# Building a Nanobody Interface Against the Trp Operon Repressor

Target, Trp operon repressor (possibly one domain of it): MTTDPYQSLVKHLTNCTDSTDIEKLLSALLTDKEQHDIANRIRIFDLLDRGITQRDISEQLGVGIATVSRGAKAKQSHDVSALLATHRDHS

Starting nanobody, numbered sequentially from its first residue: EVQLQASGGGFVQPGGSLRLSCAASGYSLSYYAIGWFRQAPGKEREFVSAITNGGPQKTYYADSVKGRFTISRDNSKNTVYLQMNSLRAEDTATYYCAPVIILSSGRILLYSDYWGQGTQVTVSS

Here is the predicted structure of the unmutated complex.
């Protein structure tokens, strides 16, 4: 069965058990800038969840207010609580 | 939590200089604003300096250290520095670095309550 390429990515990620394999995959799929942007999206989610204003987030991270606003909309549209729990649990 | 290591402390005469380093292993500091704090024996921990992780970077200093201390960061070395010049006896303390949230008002909030190990700076003749 010919698979939608995005679903191929989803299926492969589901089968990964080693963070090294995932890092290699992300490096093959994303530029350094795209990886940085994804990491910043997680930071935007975290700061929004802590009640930091969009203006303060923009200034601290050095990203445009439009980028922060898109992050806020995404956070409203998606449940990111598990992602934030992972981000905050680095013990 | 990001694990940060402060280093570079030592003994110095009044008027001398030291450079402190704040480094992390396994994590990128480029995603975090970093603050320096210090605690002398019998005193509460106090803010010293902070630097944003954005571009352009902004720096903040406690009044007691303005003009004498300079905070900087080198993301290629995953390190934040505190250059301390014209040191005085009252600068004697254990110095700590920690991730912070810097508000546009100038308020500095701790990102977490974890401080890590500090580095001792002693200024005496």
């Amino acid at each position: 069965m010919t698979t939608d390429p995005y679903q191929s990515l989803v299926k492969h990620l589901t089968n990964c058990t080693d963070s090294t394999d995932i890092e290699k995959l992300l490096s093959a799929l994303l530029t350094d800038k795209e990886q940085h942007d994804i990491a910043n999206r997680i930071r935007i989610f975290d700061l929004l969840d802590r009640g930091i204003t969009q203006r303060d987030i923009s200034e601290q991270l050095g990203v445009g207010i439009a980028t922060v606003s898109r992050g806020a909309k995404a956070k409203q549209s998606h449940d990111v609580s598990a992602l934030l729990a992972t981000h905050r649990d680095h013990s | 939590e990001v694990q940060l290591q402060a280093s570079g402390g030592g003994f110095v005469q009044p008027g001398g200089s030291l450079r402190l380093s704040c480094a992390a292993s396994g994590y990128s500091l480029s995603y975090y604003a970093i603050g320096w704090f210090r605690q002398a024996p019998g005193k509460e921990r106090e803010f010293v300096s902070a630097i944003t992780n954005g571009g352009p970077q902004k720096t903040y200093y406690a009044d007691s250290v303005k003009g004498r201390f300079t905070i900087s960061r080198d993301n290629s070395k995953n390190t934040v520095y505190l250059q301390m010049n014209s040191l005085r006896a009252e600068d004697t303390a254990t110095y700590y670095c920690a991730p912070v949230i810097i508000l546009s008002s100038g308020r500095i909030l701790l990102y977490s309550d974890y401080w890590g190990q500090g580095t001792q700076v002693t200024v005496s003749s």

The structures and the binding outcomes described here are all computed from modeled complexes of target and binder; none was measured.

## 1. Ile101→Phe

The first mutant changed Ile101, in the binder's third CDR loop (CDR3), to Phe. The starting design had no reliably modeled placement on the repressor, so no contact could be assigned to Ile101. The change swaps a compact, branched aliphatic side chain for a larger, flat aromatic one.

The mutant was predicted to bind worse than the starting design, which remained the running best. Phe101 had no dependable placement either. Both residues are hydrophobic, so the added bulk may have been the problem, but no contacts are available to confirm it.

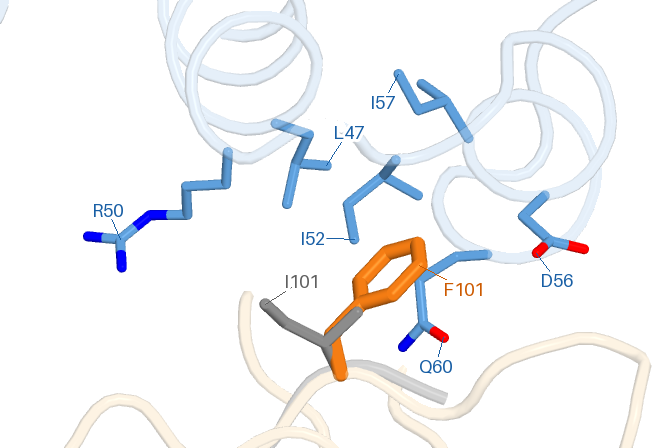
Close-up of Ile101→Phe, with the old side chain in gray, the new one in orange, and target residues including Leu47, Ile52 and Gln60 in blue. Only one of the repeated predictions is pictured each time, with dashes for its possible hydrogen bonds; the text goes by what most predictions agree on, which may be fewer bonds.

## 2. Tyr32→Asn

Tyr32 lies in CDR1. Its contacts in the running best were unknown, for the same lack of a trustworthy pose. Asn is smaller and polar, and it has no aromatic ring.

This mutant ranked lower, and the running best was kept. Asn32 gained no contact that could be trusted. Loss of the ring's broad surface is a plausible cause.

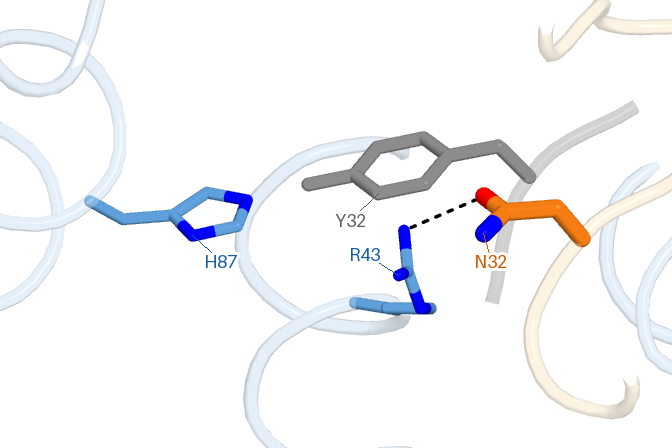
Close-up of Tyr32→Asn, with target residues Arg43 and His87.

## 3. Tyr27→Asp

Tyr27, near the start of CDR1, also had no assignable contact. Changing it to Asp replaces a large aromatic side chain with a small, negatively charged one.

Predicted affinity decreased, so Tyr27 stayed. The model did not settle on a pose for the mutant, and the reason remains open: the change removed a ring and added a charge at once.

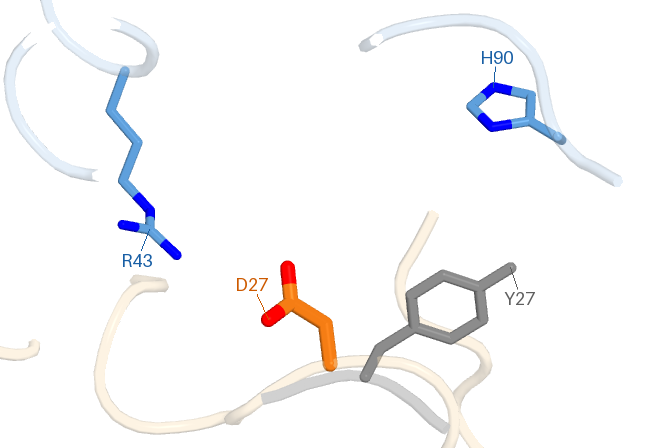
Close-up of Tyr27→Asp, with target residues Arg43 and His90.

## 4. Tyr27→Trp/Tyr32→Asn/Tyr111→Lys

Three changes came together here. Trp27 keeps an aromatic ring in CDR1, Asn32 removes one, and Lys111 puts a flexible, positively charged chain in place of a tyrosine in CDR3. None of the three tyrosines had a known contact in the running best.

The combination was predicted to bind worse and was not carried forward. With no reliable pose before or after, the loss cannot be divided among the three. Asn32 had already ranked lower alone, so it may have contributed.

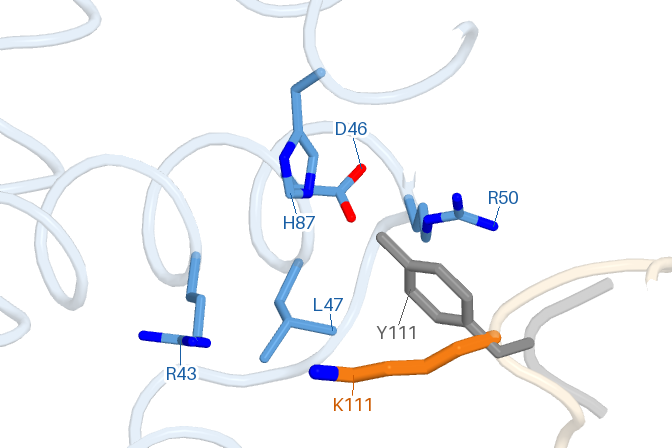
Close-up of Tyr111→Lys, with target residues including Arg43, Asp46 and Arg50.

## 5. Tyr32→Asp/Ala33→Leu/Gly54→Ala

This mutant put an acid at position 32, enlarged the neighboring Ala33 to Leu, and gave Gly54, in CDR2, a methyl side chain. The old residues had no contacts that could be read from the model.

It ranked lower than the running best, which stood unchanged. The new residues could not be placed with confidence. Asp32, like Asn32, lacks the aromatic ring, but the other two changes could equally have mattered.

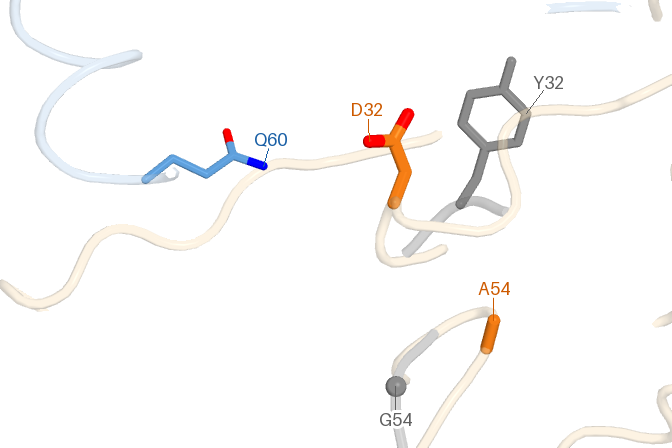
Close-up of Tyr32→Asp and Gly54→Ala, with the old binder laid onto the new pose and target residue Gln60 shown.

## 6. Tyr32→Gln/Ser104→Ala/Leu109→Phe

Gln32 is polar and longer than Asn. In CDR3, Ala104 gives up a hydroxyl group, and Phe109 exchanges an aliphatic side chain for an aromatic one. Once more, the contacts of the original residues were undetermined.

Predicted affinity decreased, and all three changes were dropped. No dependable contacts emerged to show which change did the harm.

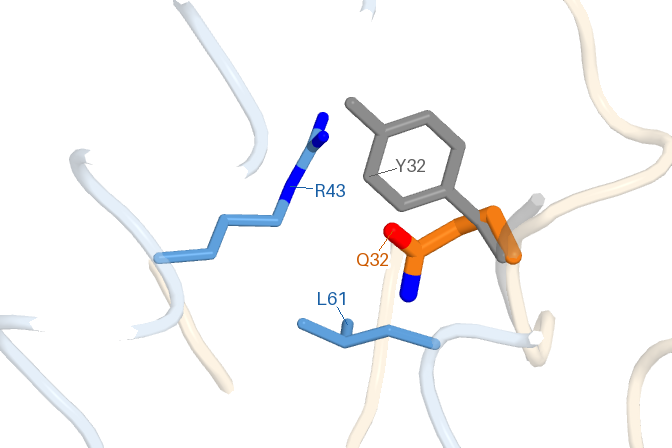
Close-up of Tyr32→Gln, with the old binder laid onto the new pose and target residues Arg43 and Leu61 shown.

## 7. Gly54→Val

Gly54 has no side chain, so it can contribute only backbone and leaves space around it. Val adds a branched hydrophobic group to this part of CDR2. What Gly54 faced in the running best was not established.

The mutant was predicted to bind worse, and Gly54 was retained. Val54 had no reliable placement. The added bulk may have crowded the loop or its surroundings, though the model cannot show this.

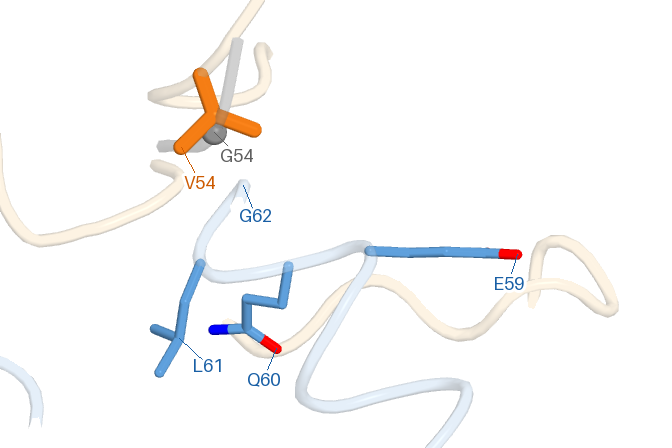
Close-up of Gly54→Val, with target residues including Glu59, Gln60 and Leu61.

## 8. Ile101→Met

Position 101 in CDR3 was changed again, this time to Met, a hydrophobic side chain that is longer and more flexible than Ile. The contacts of Ile101 were still unknown.

Met101 ranked lower, and Ile101 was kept. No trustworthy pose appeared. Since Met is also hydrophobic, the result suggests that hydrophobicity alone does not suffice here and that the compact, branched shape of Ile may matter.

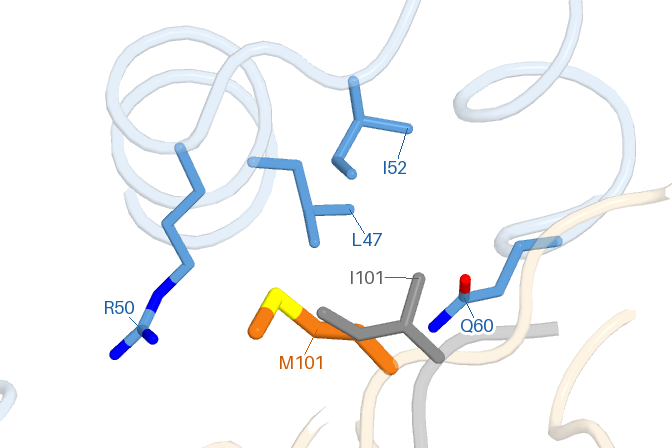
Close-up of Ile101→Met, with target residues including Leu47, Arg50 and Ile52.

## 9. Gly54→Tyr

Here Gly54 gave way to Tyr, which brings a large aromatic ring and a hydroxyl group. As before, the glycine had no contact that could be assigned.

Predicted affinity decreased, leaving the running best in place. Tyr54 could not be confidently positioned. Extra size is again the simplest suspect, because Tyr and Val differ in chemistry but both fill space that glycine leaves empty.

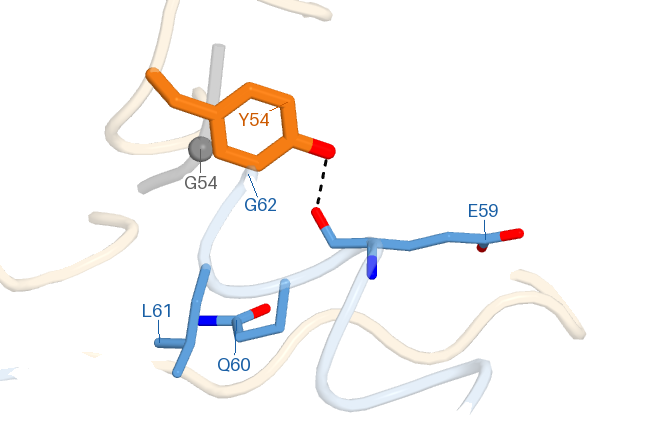
Close-up of Gly54→Tyr, with target residues including Glu59, Gln60 and Leu61.

## 10. Tyr32→Ser

Ser keeps a hydroxyl group at position 32 but removes the aromatic ring. Tyr32 still had no defined partner on the repressor.

The mutant was predicted to bind worse and was set aside. Ser32 had no dependable contact. That a hydroxyl group without the ring did not suffice fits the idea that the ring itself is useful.

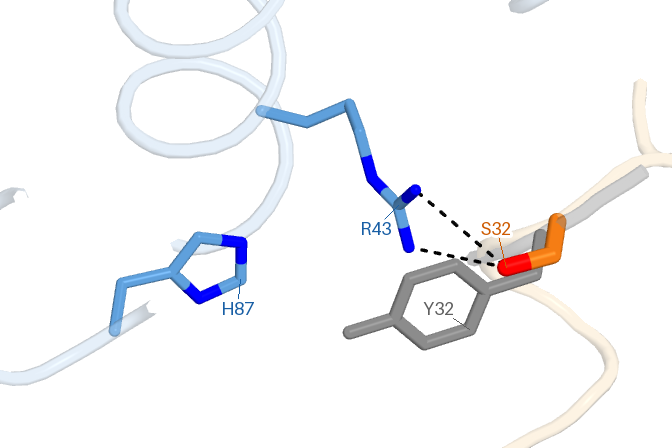
Close-up of Tyr32→Ser, with target residues Arg43 and His87.

## 11. Ile102→Tyr

Ile102 sits next to Ile101 in CDR3, and its role was equally undefined. Tyr is larger and aromatic, and it can form hydrogen bonds through its side chain.

The mutant ranked about level with the running best, which was therefore kept. Tyr102 showed no reliable contact, so nothing in the model explains why the substitution was tolerated.

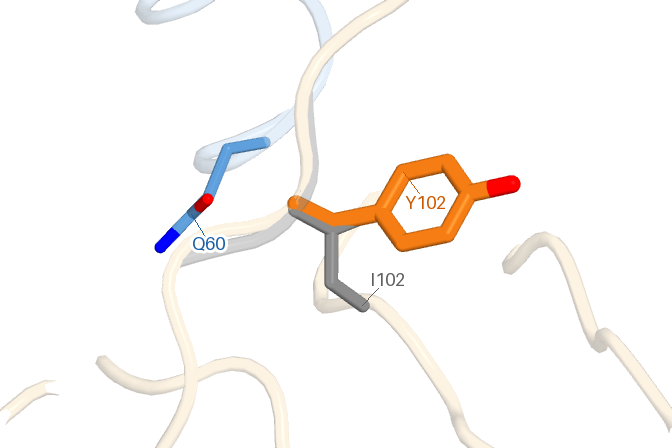
Close-up of Ile102→Tyr, with target residue Gln60.

## 12. Asn53→Ala

Asn53 is in CDR2, beside Gly54. It had no assignable contact. Ala removes its polar amide group and leaves a small, nonpolar methyl.

This mutant was predicted to bind far better and became the running best. The complex now had a confident pose, in which Ala53 shared a backbone-to-backbone hydrogen bond with the target's Gln60 and packed against Leu61. A small nonpolar side chain suits a leucine neighbor, which may be part of the reason.

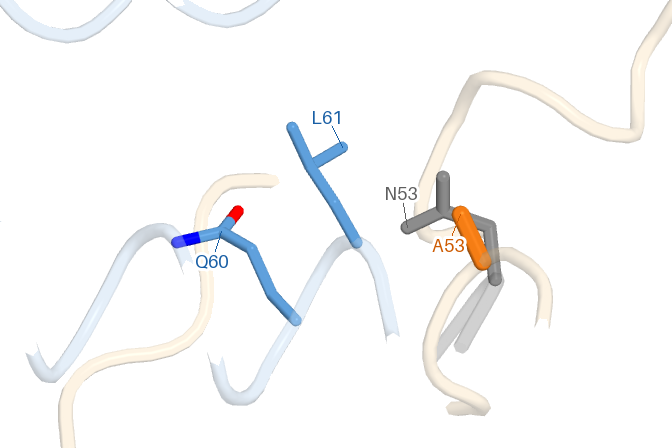
Close-up of Asn53→Ala, with target residues Gln60 and Leu61.

## 13. Tyr31→Gln/Ile102→Val/Ser104→Gly

In the new running best, Tyr31 of CDR1 packed against the target's His36, Ala39, Asn40 and Arg43, and its backbone hydrogen-bonded to Arg43. In CDR3, the backbone of Ile102 hydrogen-bonded to Gln60, while Ser104 hydrogen-bonded to Asp56 through both backbone and side chain. The mutant replaced all three residues.

It ranked far lower, and none of the changes was kept. The confident pose disappeared, taking every one of these contacts with it. Gln31 lacks the ring and Gly104 lacks the hydroxyl, but the trial cannot tell which loss weighed more.

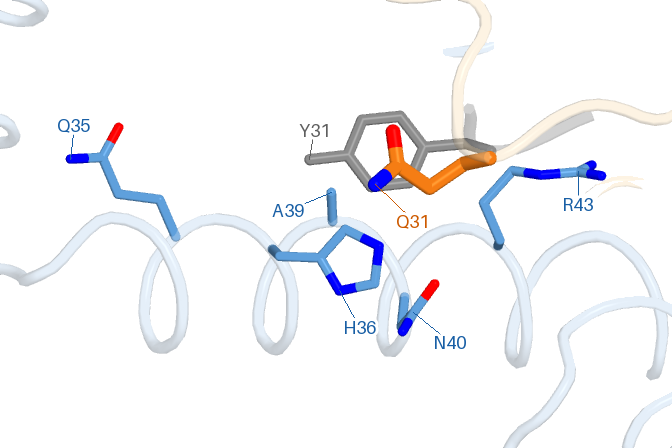
Close-up of Tyr31→Gln, with target residues including His36, Asn40 and Arg43.

## 14. Leu103→Val

Leu103, in CDR3, packed against the target's Ile52. Val is also hydrophobic but slightly smaller.

The mutant was predicted to bind better and became the running best. Yet Val103 made only marginal contact with Ile52 and Asp56, less than Leu103 had made with Ile52. The direct contacts therefore do not explain the gain.

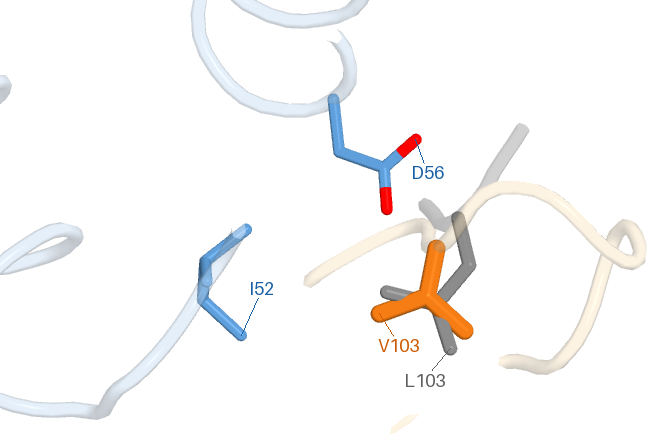
Close-up of Leu103→Val, with target residues Ile52 and Asp56.

## 15. Lys58→Ser

Lys58, in CDR2, packed along the target's Glu59 and formed a salt bridge with it. Ser is short and uncharged.

Predicted affinity decreased sharply, and Lys58 was retained. Ser58 kept no lasting contact with the repressor. The likely reason is direct: without a positive charge, Ser cannot replace the salt bridge to Glu59.

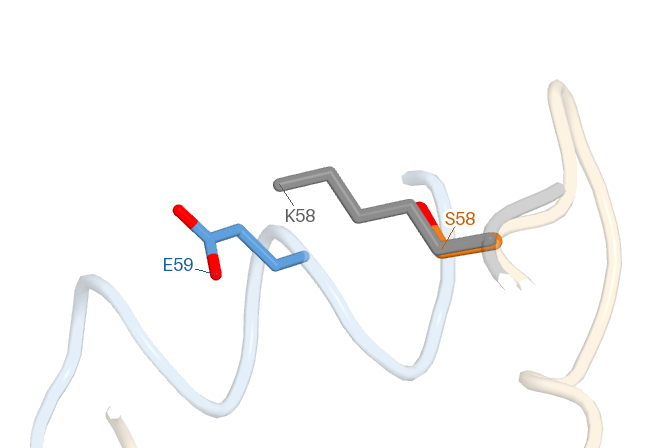
Close-up of Lys58→Ser, with target residue Glu59.

## 16. Tyr31→Arg

Tyr31 was now changed alone. In the running best it still packed against His36, Ala39, Asn40 and Arg43, with its backbone hydrogen-bonded to Arg43. Arg is long and positively charged.

The mutant was predicted to bind far worse and was rejected. Its pose was no longer reliable. Arg31 loses the aromatic ring and brings a positive charge toward the target's own Arg43, a pairing likely to be unfavorable.

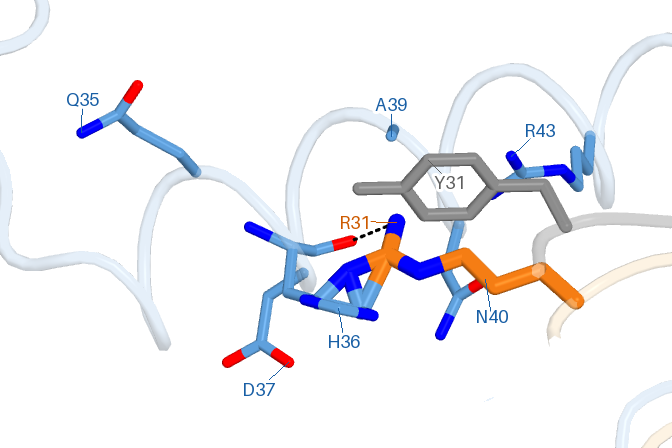
Close-up of Tyr31→Arg, with target residues including His36, Asn40 and Arg43.

## 17. Pro56→Gly/Ile102→Leu/Ile108→Val

Pro56 in CDR2 and Ile108 in CDR3 had no lasting contact with the target. Ile102 gave a backbone hydrogen bond to Gln60. The three changes were made together, and two of them exchange one aliphatic side chain for another.

The mutant ranked higher and became the running best. Leu102 kept the backbone hydrogen bond and also packed against Gln60, whereas Gly56 and Val108 still lacked steady contacts. The added packing may have helped, but the gain cannot be assigned to any one change.

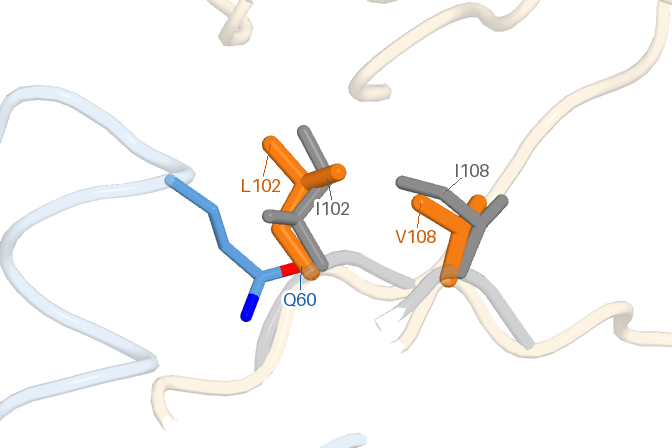
Close-up of Ile102→Leu and Ile108→Val, with target residue Gln60.

## 18. Thr52→Arg/Leu109→Ile/Tyr111→Trp

Thr52, in CDR2, packed against the target's Gln60. In CDR3, Leu109 made slight contact with Ile52, and Tyr111 hydrogen-bonded to Arg43 and packed against Arg50. The mutant placed a long, charged side chain at 52, a differently branched one at 109, and a larger aromatic at 111.

It was predicted to bind far worse, so the running best stood. No confident pose survived. Trp111 keeps an aromatic ring but loses the tyrosine hydroxyl, and Arg52 adds bulk and charge; their separate effects remain unknown.

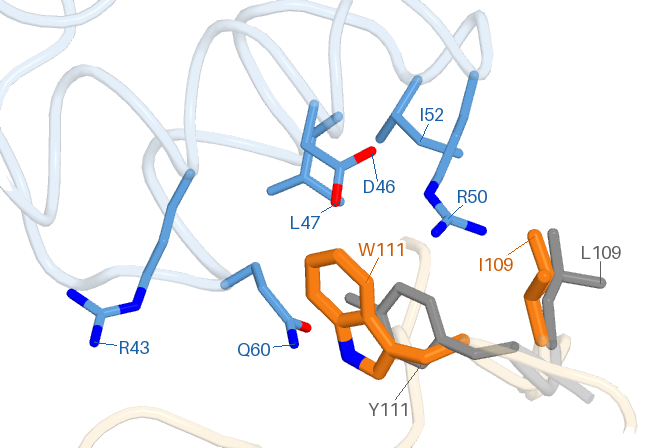
Close-up of Leu109→Ile and Tyr111→Trp, with target residues including Arg43, Arg50 and Ile52.

## The final design and what this target wants

The overall best was the mutant from trial 17, which carries Asn53→Ala, Leu103→Val, Pro56→Gly, Ile102→Leu and Ile108→Val. It is predicted to bind far better than the starting design.

Final nanobody: EVQLQASGGGFVQPGGSLRLSCAASGYSLSYYAIGWFRQAPGKEREFVSAITAGGGQKTYYADSVKGRFTISRDNSKNTVYLQMNSLRAEDTATYYCAPVILVSSGRVLLYSDYWGQGTQVTVSS

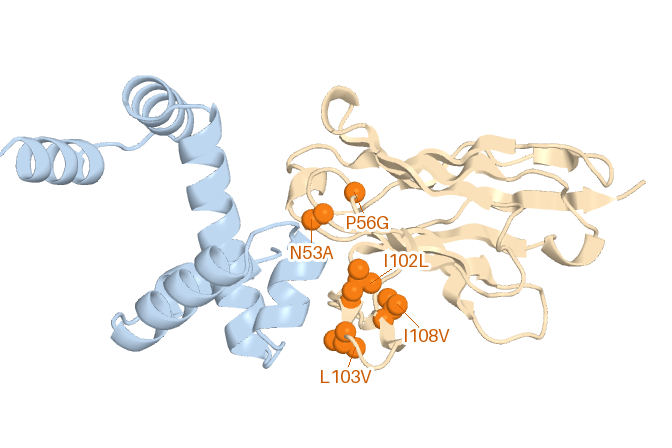
The whole final complex, with the target in pale blue, the binder in pale orange, and the side chains that differ from the start as orange spheres.

The predictions favor an aromatic Tyr at position 31, set among the target's His36, Ala39, Asn40 and Arg43. Arg there was far worse alone, and Gln was far worse in combination. Tyr32, which packs against Arg43 in the final model, is also favored: Asn and Ser each ranked lower alone, as did mutants containing Asp or Gln.

In CDR2, a small, nonpolar Ala53 suits the surface at Gln60 and Leu61, and a positively charged Lys58 pairs with Glu59. Gly54 is best left without a side chain, since Val and Tyr each ranked lower, as did a combination containing Ala. Thr52 packs against Gln60, but its importance was never isolated.

In CDR3, Ile101 packs against Leu47 and Ile52, and neither Phe nor Met matched it. Leu102 is compatible with the contact to Gln60, and Val103 is favored even though its contacts do not explain why. Tyr111 joins Arg43 and Arg50, and Ser104 meets Asp56 through its backbone; both are sensible to keep, although their replacements were tried only in combinations.

The clearest things to avoid are losing the positive charge opposite Glu59, replacing Tyr31 with a positively charged side chain near Arg43, and adding bulk at Gly54.